Fitting a nanobody to the strands and helices of a PqqD family protein

The chemical problem at this site is that greasy and polar groups lie side by side. The target, a PqqD family protein from Rhodobacterales, presents aromatic and aliphatic side chains among acidic residues, next to a strand with backbone groups available for hydrogen bonding. A binder has to cover the nonpolar surface without leaving the polar groups unsatisfied. All structures and binding outcomes here came from computational prediction, and none was measured in an experiment.

The target sequence was: MKEDIMRYERSANMMVAEMDGDLVMMDIDQGSYFAINPVGGHLWQQLETPQTLAGLVESVTKAFATDDASQVKTDVEGFLADMAHNNLIREIRA

The starting nanobody was: QVQLQESGGGLVQAGGSLRLSCAASGTISSLSLMGWYRQAPGKEREFVATIAYGGTTYYADSVKGRFTISRDNAKNTVYLQMNSLKPEDTAVYYCAVDRLLRPPDSGDYSYWGQGTQVTVSS

Folding the sequences together gives this model.
């Protein structure tokens, strides 16, 4: 089981500020900017430590009171792919 | 691609009520918030209320206790019940669906309706 566990971790050093209900993140080293909605911001906060997909899905479903975990899983996978594409996170194996 | 259609705006006297509706076409992520923003003449667009897929709500302080947002996920529709309306609530109300991650230099990734006018007379 441990060889199949994939985690996600932050790969950018970001400064975060709240702006009009969204989070604005700035890569301190590169000066690039991203905006992220409150649900994405919640996921970013959880990624302060490495997290499994299952852990992120559980965190979102609890924080936002959804009981459609299958749909949330699909959408979290998509969000993580977008973040990885933008070099905000990376996959690691334990 | 998401298209949004607002309805329910109009003219109402102070103290009255209106109910706005916004129907979304297309697929909406369960991580996206749906909600309402408003823009009065000469002012910047401001947040009114949003609701998450699971029903968690967020309100601007100026509307708490007077406005109620709700969502019908089966119909991809969000509603805003506006009670105890005041002249300062006069604005164009926009339905919006946010995106989870937006690079700032890529433009506005939120989807917006065309707006519906709400006018509250004293």

Residues are numbered sequentially along each chain, without an antibody numbering scheme. In the starting model, the binder's CDR1 lay against the target's Asn37, Pro38 and the helix carrying Asp75, while CDR2 sat near Phe64 and Asp68. CDR3 ran along the target's strand from Tyr33 toward Asn37, with the binder's Leu101 in a largely hydrophobic patch and its Arg102 forming a salt bridge to the target's Asp22.

In the Leu100Ala and Pro103Arg variant, the predicted interaction with the target was strengthened. Both positions are in CDR3. Alanine kept the leucine's backbone hydrogen bond to the target's Asn37 and still touched Phe79, so a large side chain seemed unnecessary there. Arginine packed on the target's Phe34, as proline had, and added a hydrogen bond to Asn86. The binder's Asp98 and Arg99 also gained backbone hydrogen bonds to Asn37, and its Asp105 came against the target's Tyr33. Neither replacement can be credited alone, and both were carried forward in the best design so far.

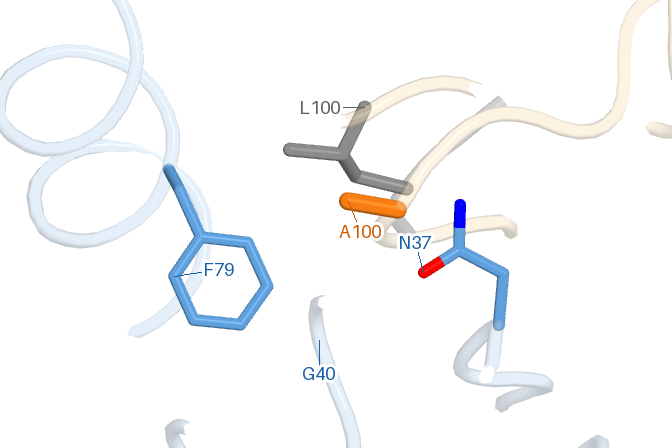
Leu100Ala near the target's Asn37, Gly40 and Phe79, with the old side chain in gray, the new one in orange and target residues in blue. Only one of the repeated predictions is pictured each time, with dashes for its possible hydrogen bonds; a bond that most other predictions lack is treated as absent in the text.

For the Leu33Asn and Pro104Ala variant, the predicted strength of binding fell sharply. In CDR1, Leu33 had rested on the target's Pro38, whereas asparagine only grazed Asn37. In CDR3, alanine made a backbone hydrogen bond to the target's Tyr33 but gave up the proline's packing on Phe34 and Ala35. The binder shifted, and its Ser30 and Leu31 lost their hydrogen bonds to Asp75 and Asn37. Reduced nonpolar contact at either position could have been responsible.

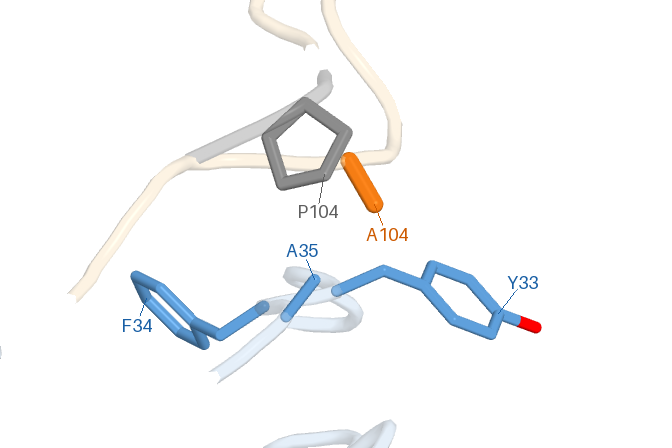
Pro104Ala beside the target's Tyr33, Phe34 and Ala35.

The Tyr53Thr and Asp105Arg variant came out of the prediction as a much looser binder than the best design so far. Tyr53, in CDR2, had only brushed the target's Thr66, and threonine made no lasting contact. Asp105, in CDR3, had packed on the target's Tyr33 and hydrogen bonded to its backbone, and arginine did neither. That looks like the greater loss, although the pair does not separate the effects.

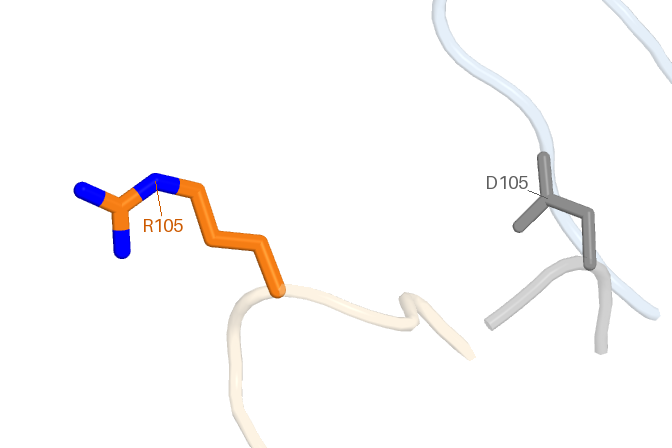
Asp105Arg, with the old binder laid onto the new pose and no target residue close enough to be drawn.

Together, Ser32Asn and Arg103Met appeared to compromise predicted binding severely. The binder's Ser32, in CDR1, had made only glancing contact with the target's Asn37, while Arg103 had packed on Phe34 and hydrogen bonded to Asn86. Methionine lacks arginine's polar tip, and asparagine needs more room than serine, but the variant could not be placed reliably enough to judge either explanation.

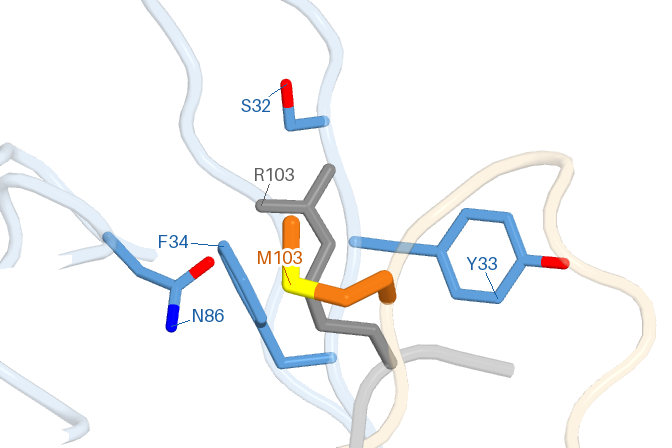
Arg103Met with the target's Ser32, Tyr33, Phe34 and Asn86.

With Ser106Gly in place, the binder was predicted to hold the target about as before. Neither residue made a persistent contact from this CDR3 position, so the hydroxyl probably contributed little. The replacement was not kept.

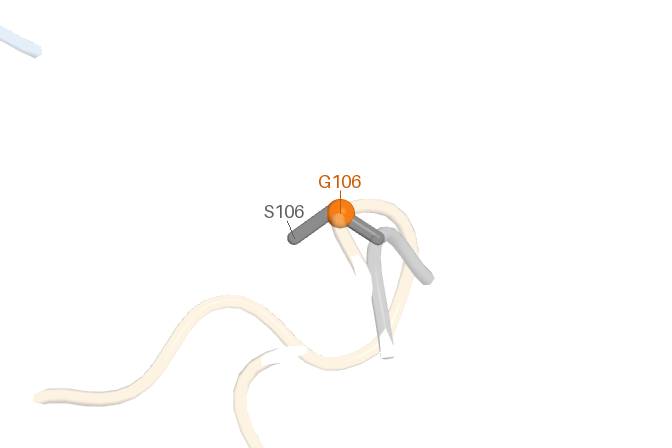
Ser106Gly, with no target residue near enough to be shown.

Leu31Tyr rendered the binder far weaker, in the model, than the best design so far. This CDR1 leucine had nestled among the target's Val39, Asp75, Val76 and Phe79 while making a backbone hydrogen bond to Asn37. The tyrosine variant found no convincing pose. A long, rigid ring ending in a hydroxyl was probably too much for a recess that suited leucine.

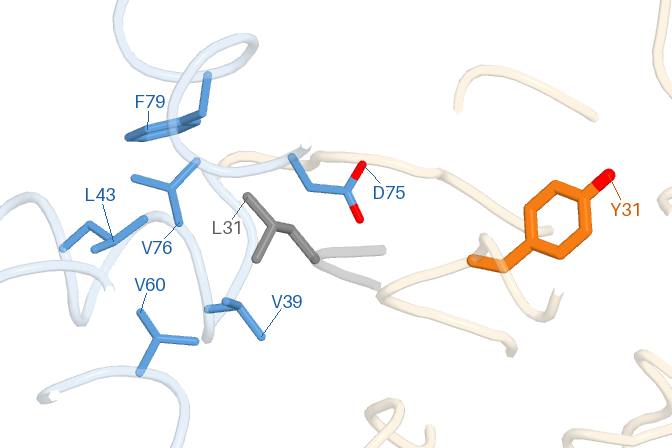
Leu31Tyr laid onto the earlier design's pose, among the target's Val39, Leu43, Val60, Asp75, Val76 and Phe79.

In the Gly54Ile and Arg99Gln variant, the modelled interaction was weakened. Gly54, in CDR2, had skimmed the target's Phe64, Ala65 and Thr66, and isoleucine now packed on Phe64. Glutamine kept Arg99's backbone hydrogen bond to the target's Asn37. The contacts therefore do not explain the decline. Losing glycine's backbone freedom, or a positive charge near an acidic target, might have mattered.

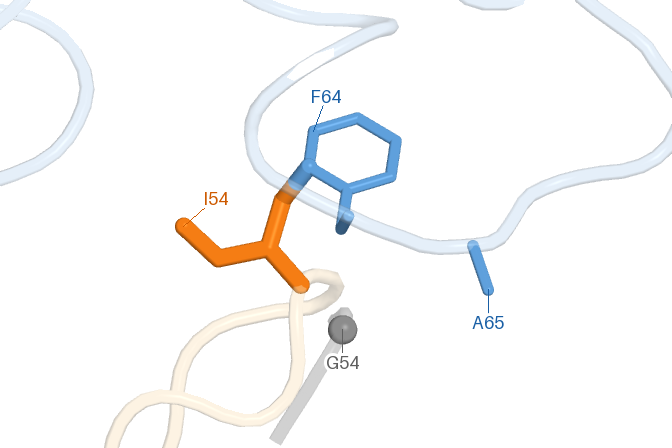
Gly54Ile next to the target's Phe64 and Ala65.

For the Ser30Asp variant, the computed strength of binding dropped steeply. The CDR1 serine had hydrogen bonded to the target's Asp75 through both backbone and side chain, and aspartate held no stable contact. The binder moved, and its Leu31 came away from Asn37, Val39 and Asp75. Most likely, exchanging a hydroxyl donor for a carboxylate set up repulsion with Asp75 and dislodged the loop.

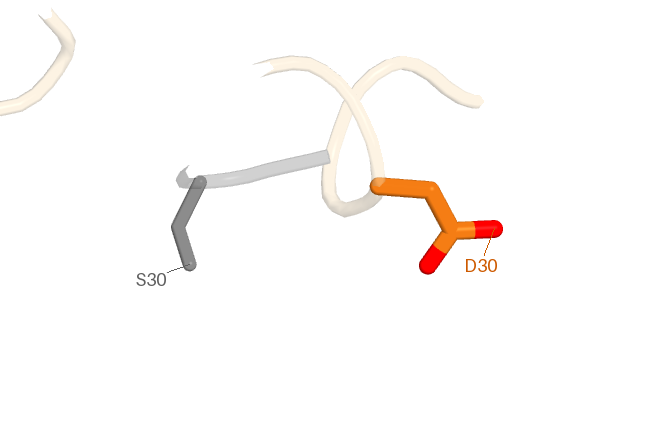
Ser30Asp, with the old binder superposed on the new pose and no target residue within drawing range.

The Pro104Glu variant was predicted to be roughly on par with the best design so far. Glutamate still packed on the target's Tyr33 and Phe34, and it gained a backbone hydrogen bond to Tyr33 while losing contact with Ala35. The binder's Asp105 moved its packing from Tyr33 to the target's Ser32. Unlike proline, glutamate has a backbone NH to offer a strand, which may have offset the lost ring. Proline was retained.

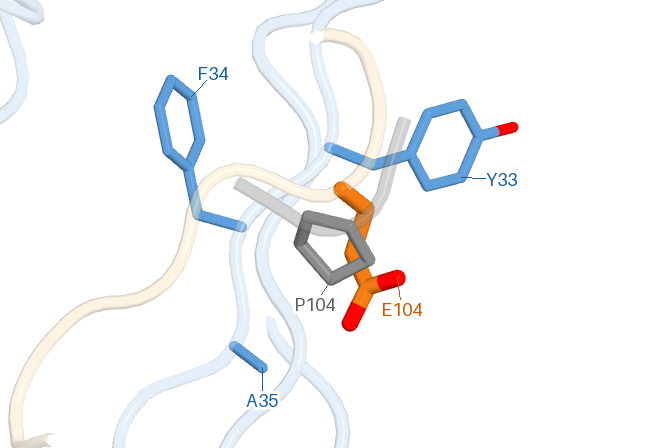
Pro104Glu against the target's Tyr33, Phe34 and Ala35.

Ser30Asp combined with Leu101Val appeared to do great harm to predicted binding. Aspartate again lost the target's Asp75, and the binder shifted, displacing its Leu31. In CDR3, Leu101 had touched the target's Phe34, Ile36, Phe79, Asp82 and Met83. The shorter valine kept Ile36 and Met83 and met Leu88, but no longer reached the aromatic rings or Asp82. Since Ser30Asp had been so costly alone, valine's share is unknown.

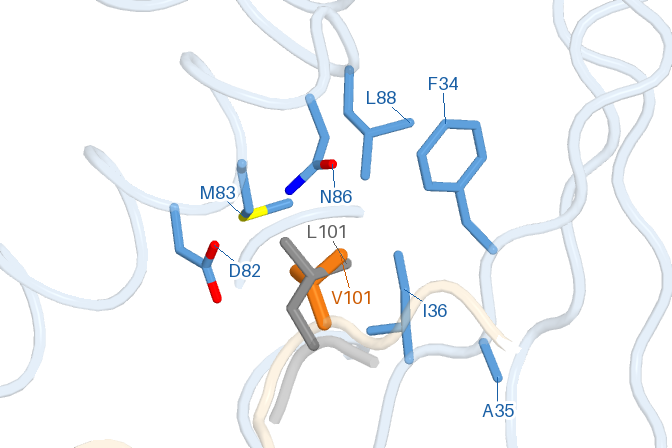
Leu101Val among the target's Phe34, Ile36, Asp82, Met83 and Leu88.

Once Asp105Leu was introduced, the binder was expected to hold the target much more loosely. Leucine still packed on the target's Tyr33 but could not reproduce the aspartate's hydrogen bond to its backbone. The pose changed, bringing the binder's framework residues Tyr37 and Phe47 onto the target's Pro38 and breaking the CDR1 hydrogen bonds to Asp75 and Asn37. Together with the earlier arginine variant, this suggests that a short hydrogen bond acceptor here helps keep the binder in register.

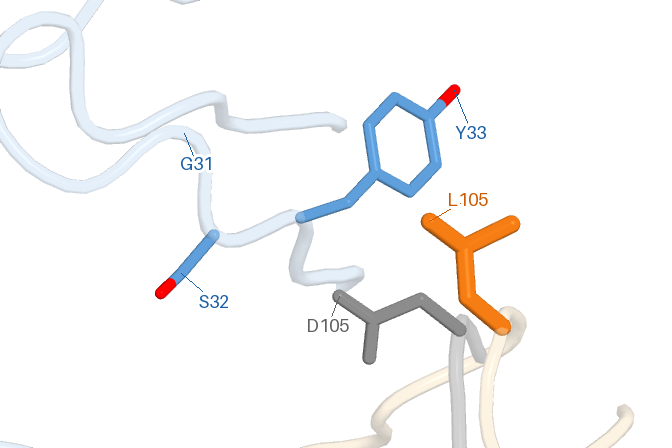
Asp105Leu beside the target's Gly31, Ser32 and Tyr33.

Leu31Pro with Arg103Phe left the binder far less able to bind, by prediction, than the best design so far. No dependable pose emerged. Proline has neither a backbone NH nor leucine's reach toward the target's Val39, Val76 and Phe79, and phenylalanine cannot make arginine's hydrogen bond to Asn86. Either could have contributed, though the tyrosine variant had already suggested that the binder's position 31 was selective.

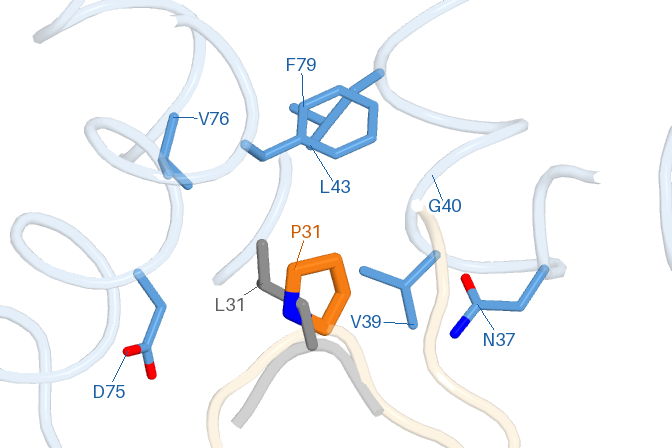
Leu31Pro laid onto the earlier design's pose, near the target's Asn37, Val39, Asp75, Val76 and Phe79.

In the Leu33Ile and Tyr58Ile variant, the predicted interaction was greatly weakened. The binder's Leu33 in CDR1 and Tyr58 in CDR2 had both rested on the target's Pro38, and with the isoleucines the complex could not be modelled with confidence. Proline rings pack well against aromatic faces, and isoleucine branches closer to the backbone than leucine, so shape may have mattered at either position.

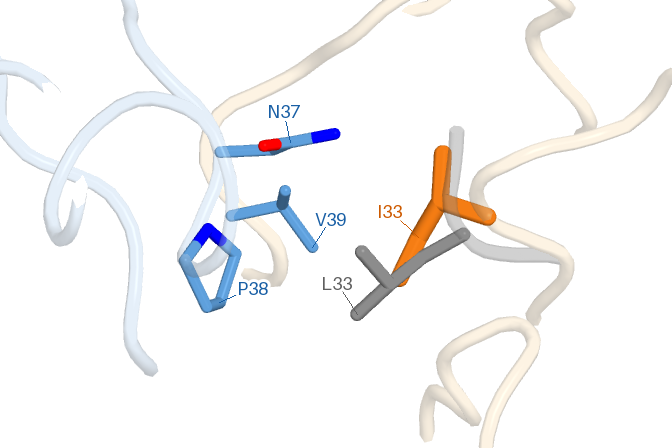
Leu33Ile laid onto the earlier design's pose, by the target's Asn37, Pro38 and Val39.

For the Asp98Glu and Ala100Leu variant, the modelled strength of binding shrank considerably. Glutamate packed on the target's Asn37 without Asp98's backbone hydrogen bond, and it remained near the like charge of Asp22. Leucine kept alanine's contacts and added the target's Val39, but the binder shifted and its CDR1 hydrogen bonds broke. The extra bulk may have crowded the region around Asn37. Leucine had been compatible with those bonds in the starting design, however, so it cannot simply take the blame.

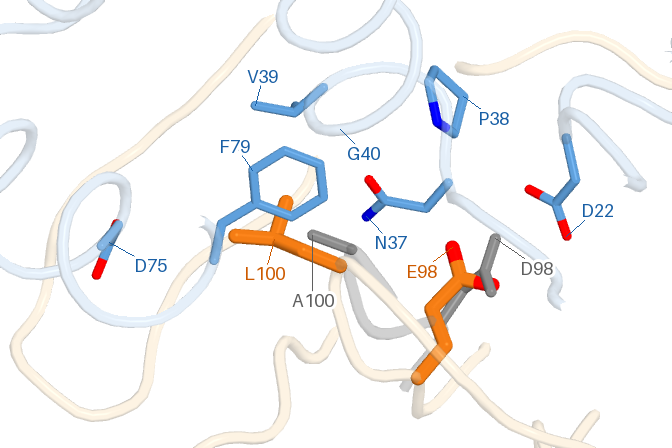
Ala100Leu and Asp98Glu with the target's Asp22, Asn37, Val39 and Phe79.

The Gly54Gln variant was computed to be a much looser binder than the best design so far. Like glycine, glutamine only skimmed the target, here at Phe64, Thr66, Gln71 and Val72, so the contacts give no clear cause. As the isoleucine variant had also lost ground, this part of CDR2 may need glycine's flexibility or small size.

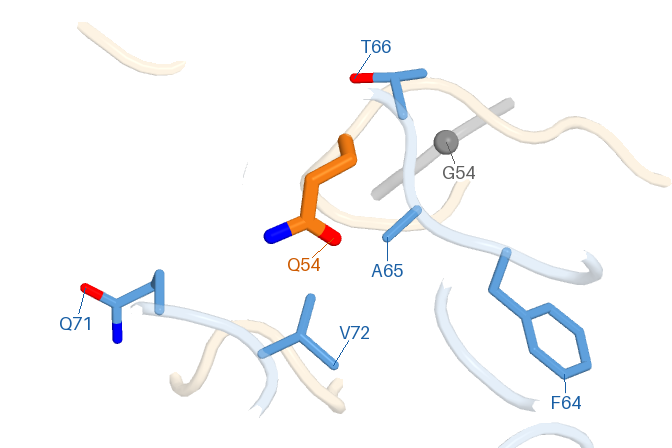
Gly54Gln near the target's Phe64, Ala65, Thr66, Gln71 and Val72.

Leu33Arg appeared to undercut predicted binding badly. Arginine still packed on the target's Pro38, so no lost contact accounts for the result. Confining a charged group against a nonpolar ring may have been costly. With asparagine and isoleucine also faring poorly, albeit in pairs, the binder's position 33 seemed to prefer both leucine's shape and its hydrophobicity.

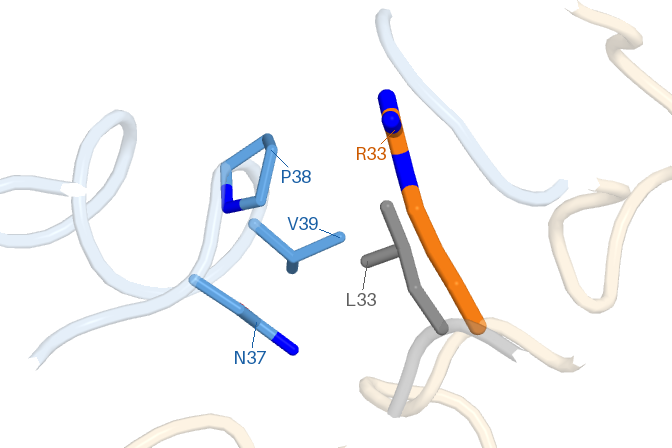
Leu33Arg beside the target's Asn37, Pro38 and Val39.

With Ser30Thr in place, the binder was predicted to hold the target more tightly. Threonine preserved serine's backbone and side-chain hydrogen bonds to the target's Asp75 and added packing on Gln71. Unlike aspartate, it kept the hydroxyl donor, and its methyl group plausibly supplied the extra contact. This replacement was carried forward.

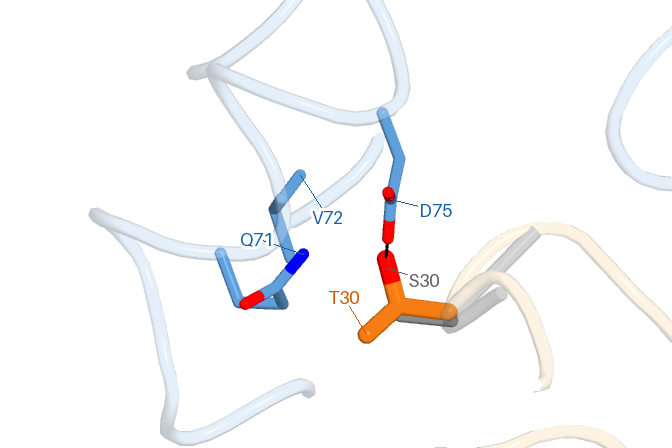
Ser30Thr with the target's Gln71, Val72 and Asp75.

That variant was the best design overall, combining Ser30Thr, Leu100Ala and Pro103Arg. Its interface was modelled with confidence, and its predicted binding was far better than the starting nanobody's. Its sequence was: QVQLQESGGGLVQAGGSLRLSCAASGTISTLSLMGWYRQAPGKEREFVATIAYGGTTYYADSVKGRFTISRDNAKNTVYLQMNSLKPEDTAVYYCAVDRALRRPDSGDYSYWGQGTQVTVSS

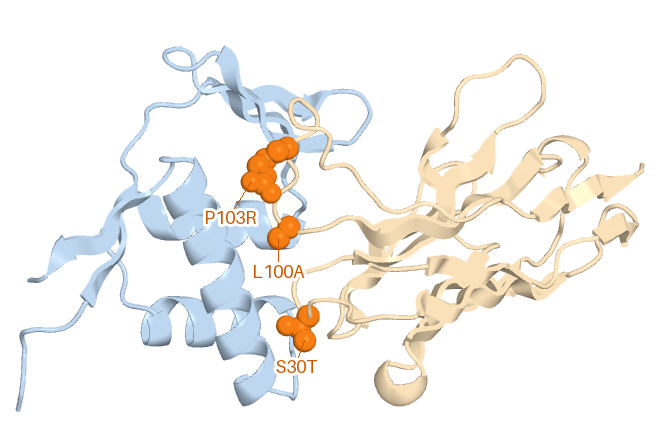
The whole final complex, with the target in pale blue, the binder in pale orange and the side chains that differ from the start as orange spheres.

The predictions favor a binder that grips this target's helices with CDR1 and follows its strand with CDR3. In CDR1, they favor a small hydroxyl residue at position 30, preferably threonine, facing the target's Asp75, leucine at 31 against Val39, Val76 and Phe79, and leucine at 33 over Pro38. In CDR2, the best model kept glycine at 54 and tyrosine at 58, the latter also on Pro38.

In CDR3, the favored arrangement has binder residues 98 to 100 making backbone hydrogen bonds to the target's Asn37, Leu101 in the hydrophobic patch, Arg102 paired with Asp22, and Asp105 bonded to the backbone of Tyr33. Leu101 was never changed alone and Arg102 never at all, so their case rests on contacts. Ala100 and Arg103 were favored as a pair, though the final model kept arginine's packing on Phe34 without its bond to Asn86. Positions 104 and 106 tolerated glutamate and glycine, respectively. The predictions argue against an acid at binder position 30, a bulky aromatic at 31, arginine at 33, a larger residue at 54 and loss of the acceptor at 105, and against any new packing gained at the expense of the CDR1 hydrogen bonds.